# Side-chain swaps in a nanobody against thioredoxin

The target is thioredoxin from Pezizomycotina.

Target sequence: MASSGVHNLQAHNSKADFDSARAETGTLMVVDFFATWCGPCKAIAPQVVKMSSTYPSARFYKIDVDEVPEVAQELSIRAMPTFVLFKDGQEVATVVGANPTALEAAIKQHV

Starting nanobody, numbered sequentially along the chain: QVQLQESGGGLVQAGGSLRLSCAASGNNFSLYSYGWYRQAPGKEREFVAAIFSSGFTDYADSVKGRFTISRDNAKNTVYLQMNSLKPEDTAVYYCASRGDKYWGQGTQVTVSS

The predicted pose of the binder on its target:
Amino acid sequence: MASSGVHNLQAHNSKADFDSARAETGTLMVVDFFATWCGPCKAIAPQVVKMSSTYPSARFYKIDVDEVPEVAQELSIRAMPTFVLFKDGQEVATVVGANPTALEAAIKQHV
Amino acid sequence: QVQLQESGGGLVQAGGSLRLSCAASGNNFSLYSYGWYRQAPGKEREFVAAIFSSGFTDYADSVKGRFTISRDNAKNTVYLQMNSLKPEDTAVYYCASRGDKYWGQGTQVTVSS
Repeated sequence: MASSGVHNLQAHNSKADFDSARAETGTLMVVDFFATWCGPCKAIAPQVVKMSSTYPSARFYKIDVDEVPEVAQELSIRAMPTFVLFKDGQEVATVVGANPTALEAAIKQHV
Repeated sequence: QVQLQESGGGLVQAGGSLRLSCAASGNNFSLYSYGWYRQAPGKEREFVAAIFSSGFTDYADSVKGRFTISRDNAKNTVYLQMNSLKPEDTAVYYCASRGDKYWGQGTQVTVSS
């Protein structure tokens, strides 16, 4: 049984941890780019946690753009929240904004 | 260590305008988000507006269309342009960075009817 939950990539080597997580093959990686005082980010967060339980074969991560700005800049994150989906190291989808319906549809499509 | 210094507060008549400034020091200004909270007497601090390094902005519903947040990375300064002021905008306005992680000392805004 695959484990669920949203993994926070705010550790000391967050870019290295992100690169390592992105390189894992075989499963969908869902990354929530957020900021702590972003209202829409806070509003969708409980639904993202529920999705992590609904789709346990997908790996869920979150990245605070103020704590790990280099990853956000590399991926050209322009609005919060932004969700970027990776599979086998390739970006397969991006969902901009607090749109839980669009996010869940993107996850279903690629999981 | 981040230090935030607010200025520009004062007394203004309802319908008037005021521009607040926040000078930041102690970090690489262009990398981080900045914003404003406010606190009226007897109330909790509430979010007003934020601007992120990308230029993305977010506003409380109560100020949308009246307040504009901006930043000048060359001057390490964040601005809050407050138009169409109402008595309910009366509060101490606090500059903040990276959410509620760093705070200034606050500047008083009083809107008279």

All structures and binding outcomes here are computed predictions, not measurements.

## Step 1: p.Arg98Asn

Binder Arg98, in CDR3, lies against target Asp66 and forms a salt bridge with Glu67. With asparagine here, predicted binding falls sharply, and the starting design remains the reference. No reliable bound arrangement emerges. A short, neutral side chain probably cannot replace arginine's reach and charge at this acidic loop.

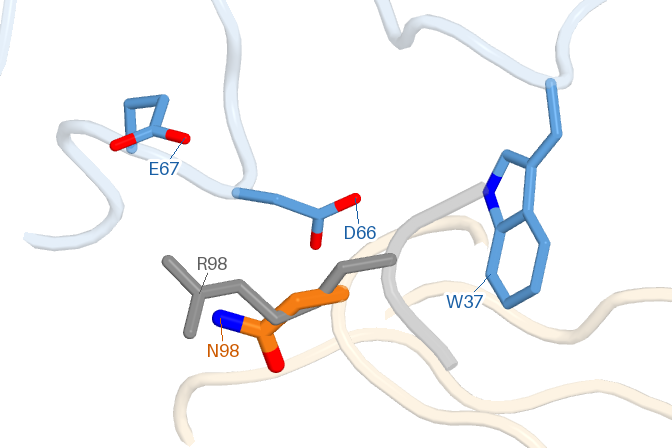
p.Arg98Asn near target Trp37, Asp66 and Glu67, with the old side chain gray, the new one orange and target residues blue. These views use one predicted model apiece and draw its polar contacts as dashes; the discussion ignores those that don't recur across predictions.

## Step 2: p.Phe56Trp

Binder Phe56, in CDR2, rests on target Ala79 and Met80. The swap greatly strengthens the modelled interaction and becomes the reference. Tryptophan keeps those contacts and adds Cys38 and Pro40, while binder Leu31 meets target Pro69. The larger ring probably covers more of this nonpolar surface.

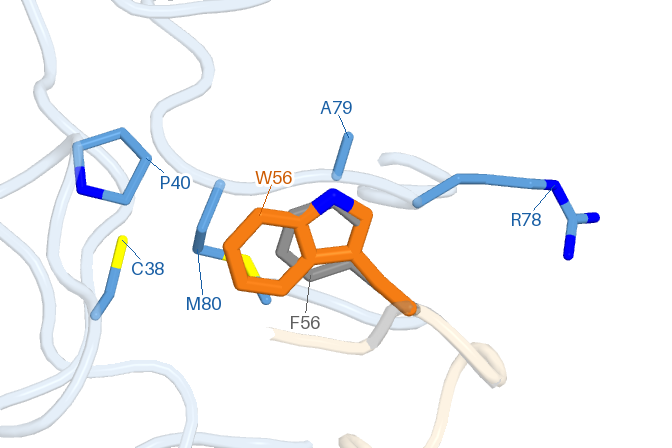
p.Phe56Trp with target Cys38, Pro40, Arg78, Ala79 and Met80.

## Step 3: p.Ser53Trp

Binder Ser53, in CDR2, has no lasting contact with the target. Carrying tryptophan, the binder improves in predicted binding and becomes the reference. The ring lies on target Val65 and on helical Pro69, Ala72 and Gln73, apparently occupying unused surface. Neighboring contacts shift too: binder Phe52 gains target Val65 and Ile77, and Leu31 trades Pro69 for a backbone hydrogen bond to Gln73. Binder Tyr32 leaves Asp66, and Ser33 loses its hydrogen bond to Trp37.

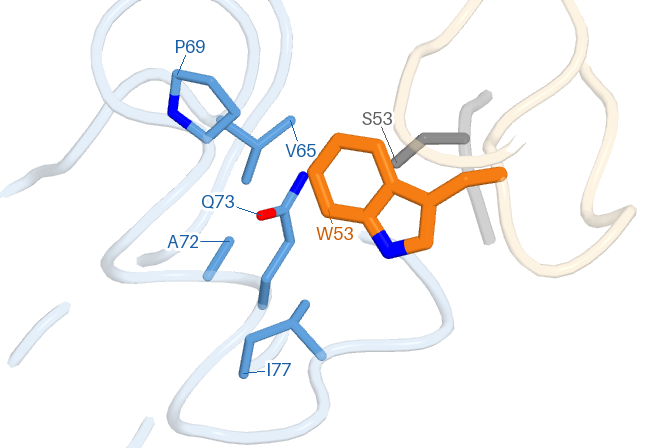
p.Ser53Trp with target Val65, Pro69, Ala72, Gln73 and Ile77.

## Step 4: p.Leu31Met

Binder Leu31, in CDR1, bonds through its backbone to target Gln73. This swap leaves predicted affinity about the same, and the reference stands. Methionine keeps the bond, which needs no particular side chain, and adds packing on Gln73 that seems worth little.

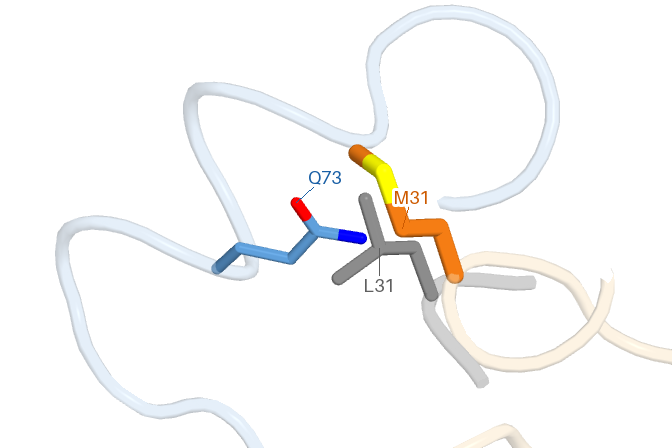
p.Leu31Met beside target Gln73.

## Step 5: p.Ser54Tyr

Binder Ser54, in CDR2, touches target Arg78 and hydrogen-bonds to its backbone. Tyrosine appears to hurt modelled binding badly and is dropped. It lies against Ile77 and Arg78 without the bond. Despite some new contacts around target Trp37, binder Phe52 loses Ile77 and Arg78, and Trp53 loses Pro69. The bulky ring may displace CDR2.

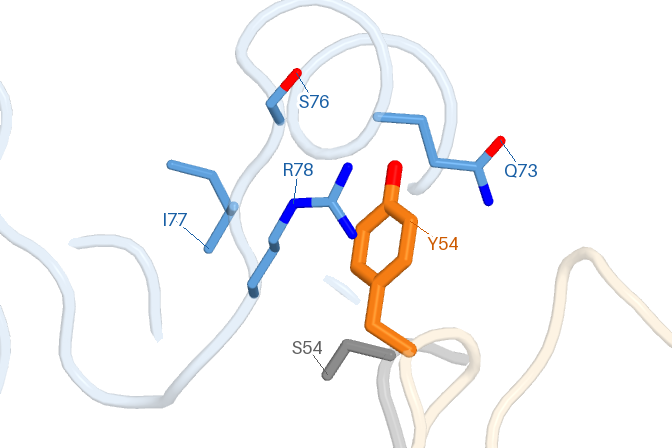
p.Ser54Tyr with target Gln73, Ser76, Ile77 and Arg78.

## Step 6: p.Gly99Asn

Binder Gly99, in CDR3, makes a backbone hydrogen bond to target Asp66. If asparagine replaces it, predicted binding drops steeply, so glycine stays. The complex has no dependable modelled arrangement. Glycine's small size or backbone flexibility may be what permits the close approach to Asp66.

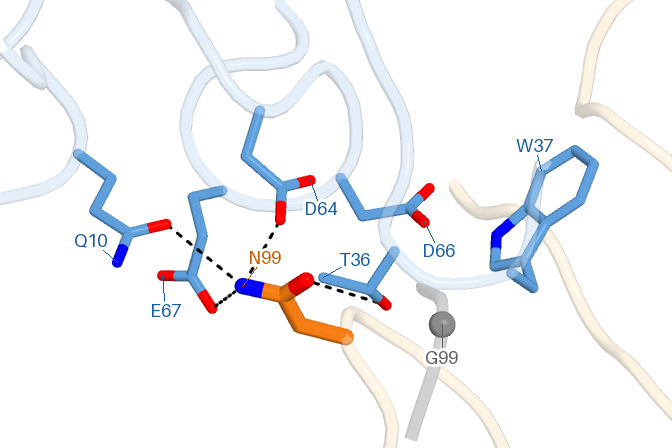
p.Gly99Asn with target Gln10, Thr36, Trp37, Asp64, Asp66 and Glu67.

## Step 7: p.Ser54Asn

Binder Ser54 still holds target Arg78 by packing and by a hydrogen bond to its backbone. Asparagine greatly weakens the predicted interaction and is not kept. No convincing bound structure is available to explain why, but polarity alone is evidently not enough here.

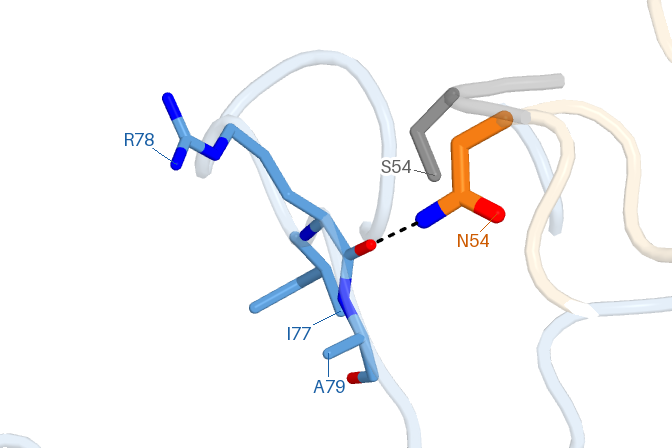
p.Ser54Asn with target Ile77, Arg78 and Ala79.

## Step 8: p.Leu31Met, p.Phe52Leu and p.Asp100Thr

Binder Leu31 has its backbone bond to target Gln73. Phe52, in CDR2, contacts target Trp37, Val65, Ile77, Arg78 and Met80, while Asp100, in CDR3, has no persistent partner. Carrying all three swaps, the binder improves in predicted binding and becomes the reference.

Met31 keeps the bond and packs on Gln73, Leu52 retains Trp37, Arg78 and Met80, and Thr100 stays clear of the target. Binder Trp53 gains a hydrogen bond to the Ile77 backbone. The smaller leucine may let Trp53 settle, and removing a negative charge may suit the acidic target loop, but neither swap is tested alone.

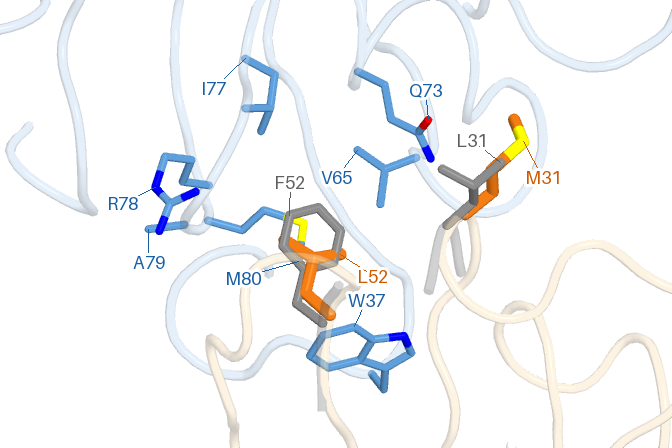
p.Phe52Leu and p.Leu31Met with target Trp37, Val65, Gln73, Ile77, Arg78, Ala79 and Met80.

## Step 9: p.Met31Leu

Binder Met31 packs on target Gln73 and bonds to it through the backbone. Restoring leucine leaves predicted affinity essentially as it is, and the reference keeps methionine. Leucine makes the same contacts. The gain in step 8 therefore probably comes from position 52, position 100 or both.

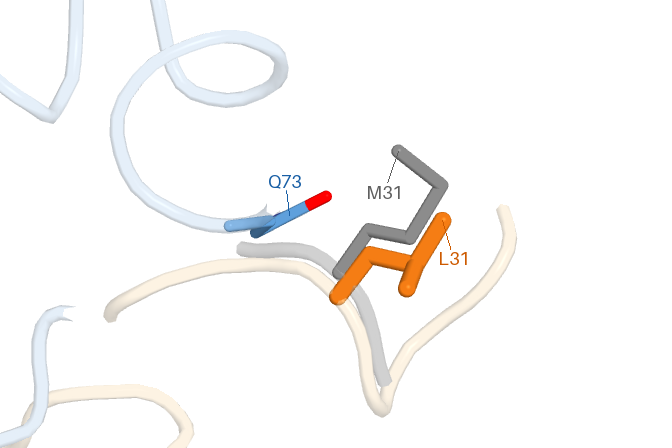
p.Met31Leu beside target Gln73.

## Step 10: p.Trp53Ser

Binder Trp53 covers target Val65, Pro69, Ala72 and Gln73 and bonds to the Ile77 backbone. Returning to serine appears very costly to modelled binding, so tryptophan stays. Serine holds none of these contacts, and binder Met31, Leu52 and Lys101 also lose interactions. As in step 3, the ring seems both to cover the patch and to position its neighbors.

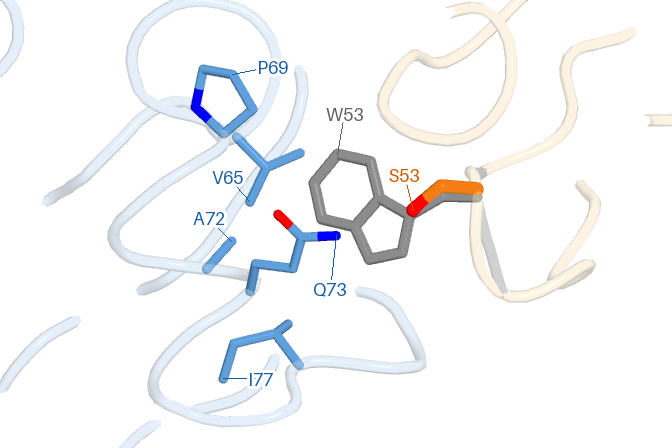
p.Trp53Ser with target Val65, Pro69, Ala72, Gln73 and Ile77.

## Step 11: p.Trp56Ala

In the reference, binder Trp56 sits against target Trp37, Cys38, Ala79 and Met80. If it becomes alanine, predicted binding falls sharply, and the swap is discarded. The methyl group only grazes Arg78 and Ala79. The order of tryptophan, phenylalanine and alanine suggests that this site rewards a broad nonpolar face.

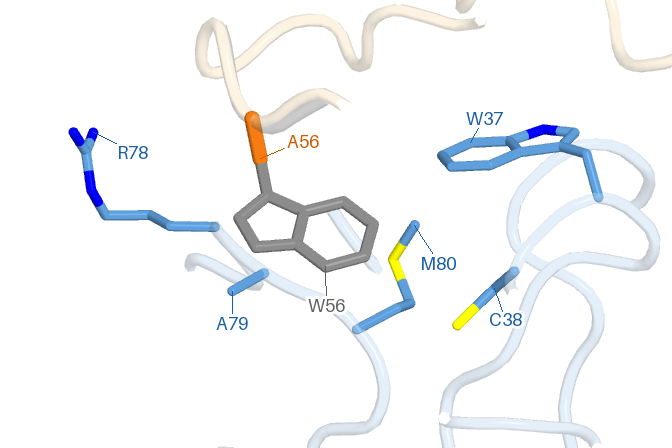
p.Trp56Ala with target Trp37, Cys38, Arg78, Ala79 and Met80.

## Step 12: p.Gly99Leu

Binder Gly99 bonds through its backbone to target Asp66. Leucine weakens the modelled interaction, leaving the reference unchanged. It contacts Thr36, Trp37 and Asp66, but the hydrogen bond disappears. Since polar and nonpolar replacements both fare worse, having a side chain here may itself be the obstacle.

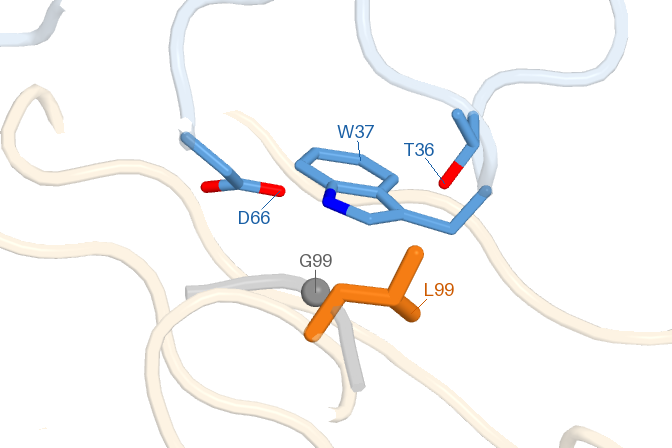
p.Gly99Leu with target Thr36, Trp37 and Asp66.

## Step 13: p.Asp58Glu

Binder Asp58, in CDR2, touches target Trp37 and hydrogen-bonds to the backbone of Gly39, in a helix. With glutamate, the binder is about level with the reference in predicted binding, and aspartate is retained. Both contacts survive, suggesting that the site accepts a carboxylate on either length of side chain.

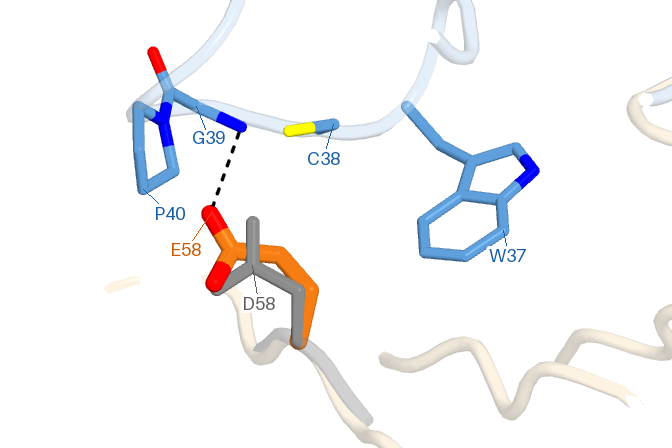
p.Asp58Glu with target Trp37, Cys38, Gly39 and Pro40.

## Step 14: p.Leu52Asn

Binder Leu52 nestles against target Trp37, Arg78 and Met80. This swap greatly lowers predicted affinity and is set aside. Asparagine still touches Trp37 and Met80 and gains a hydrogen bond to the Arg78 backbone, but binder Trp53 loses target Pro69. Although similar to leucine in size, the amide probably pays more for shedding water in these greasy surroundings than the bond returns.

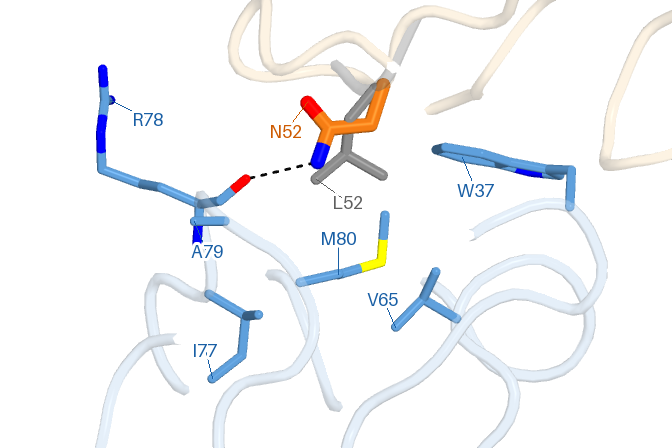
p.Leu52Asn with target Trp37, Val65, Ile77, Arg78, Ala79 and Met80.

## Step 15: p.Arg98Lys

Binder Arg98 now hydrogen-bonds to the backbones of target Asp66 and Glu67 and lies against Asp66 and Pro69. Lysine appears to hurt modelled binding, so arginine stays. It merely brushes Asp66, and binder Met31, Leu52 and Lys101 lose packing contacts. Together with step 1, this suggests a need for arginine's flat, hydrogen-bonding guanidinium group, beyond positive charge alone.

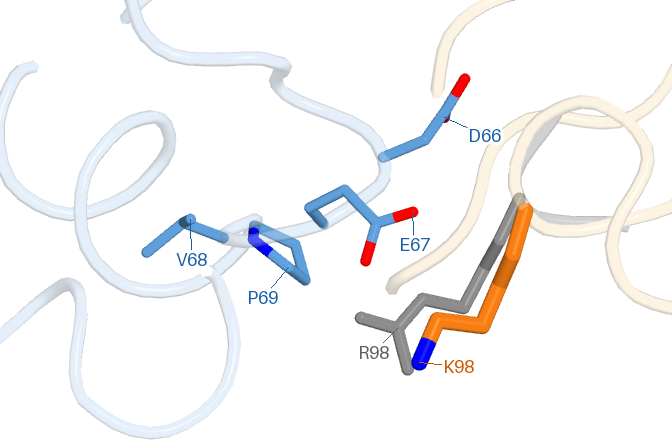
p.Arg98Lys with target Asp66, Glu67, Val68 and Pro69.

## Step 16: p.Ser54Arg

Binder Ser54 rests on target Arg78 and bonds to its backbone. If arginine takes its place, predicted binding goes down, and the reference holds. The new residue still packs on Arg78, but loses the bond and brings two positive charges together. Repulsion may contribute, though it cannot explain the larger losses with neutral tyrosine and asparagine.

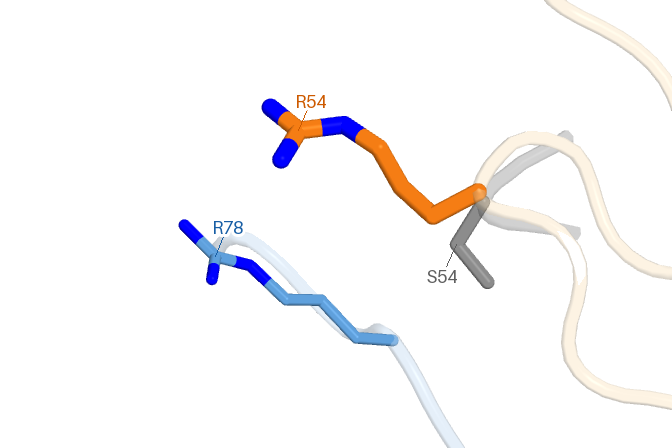
p.Ser54Arg beside target Arg78.

## Step 17: p.Ser54Asn

The swap from step 7 returns on the newer reference, where binder Ser54 has the same contacts with target Arg78. It again greatly weakens the predicted interaction and is not adopted. Asparagine keeps both the packing and the hydrogen bond, yet binder Leu52 loses Arg78, Trp53 loses its bond to Ile77, and Trp56 loses Cys38. Serine's compactness probably lets it make the bond while CDR2 stays seated.

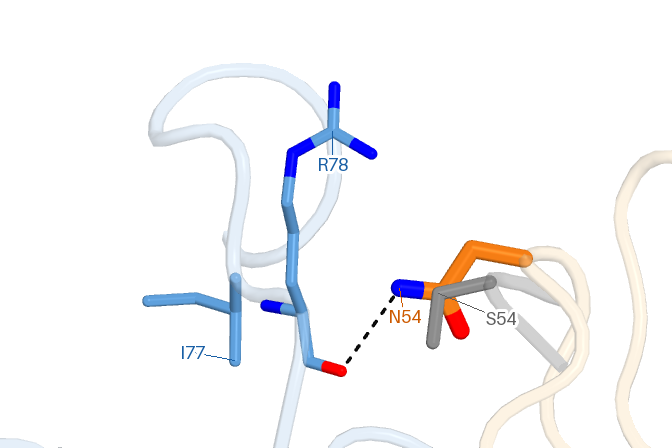
p.Ser54Asn with target Ile77 and Arg78.

## The resulting design

The best design is the reference from step 8, carrying p.Leu31Met, p.Phe52Leu, p.Ser53Trp, p.Phe56Trp and p.Asp100Thr. Its predicted binding is far better than that of the start, and its interface is modelled with confidence.

Final sequence: QVQLQESGGGLVQAGGSLRLSCAASGNNFSMYSYGWYRQAPGKEREFVAAILWSGWTDYADSVKGRFTISRDNAKNTVYLQMNSLKPEDTAVYYCASRGTKYWGQGTQVTVSS

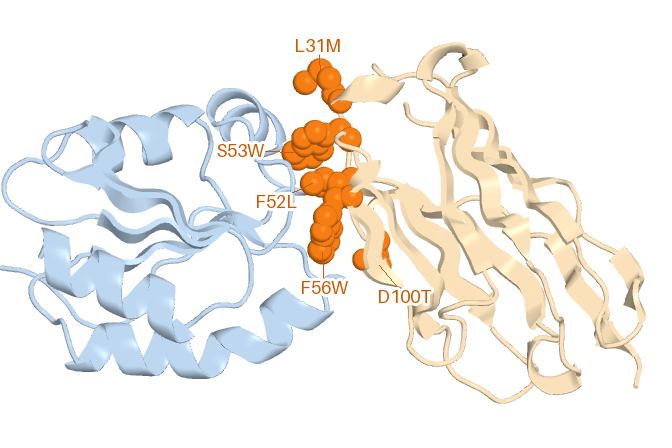
The whole final complex, with the target pale blue, the binder pale orange and side chains that differ from the start as orange spheres.

## What this target wants from a binder

The predictions favor two large aromatic side chains in CDR2: binder Trp53 on the target patch from Val65 to Gln73, and Trp56 on target Trp37, Cys38, Ala79 and Met80. Binder position 52 does best with a hydrophobic residue facing Trp37 and Met80, and position 54 with a small serine bonded to the Arg78 backbone.

At the target's Asp66–Glu67 loop, they favor binder Arg98 and Gly99. Binder Ser33 and Lys101 also engage this loop, and framework Phe47 and Ala50 lie on target Trp37, though these positions are not varied. Binder position 31 accepts leucine or methionine, and position 58 either acidic residue.

The changes to avoid, on these predictions, are shrinking either tryptophan, placing an amide at 52, enlarging 54 or 99, and replacing Arg98, even with lysine.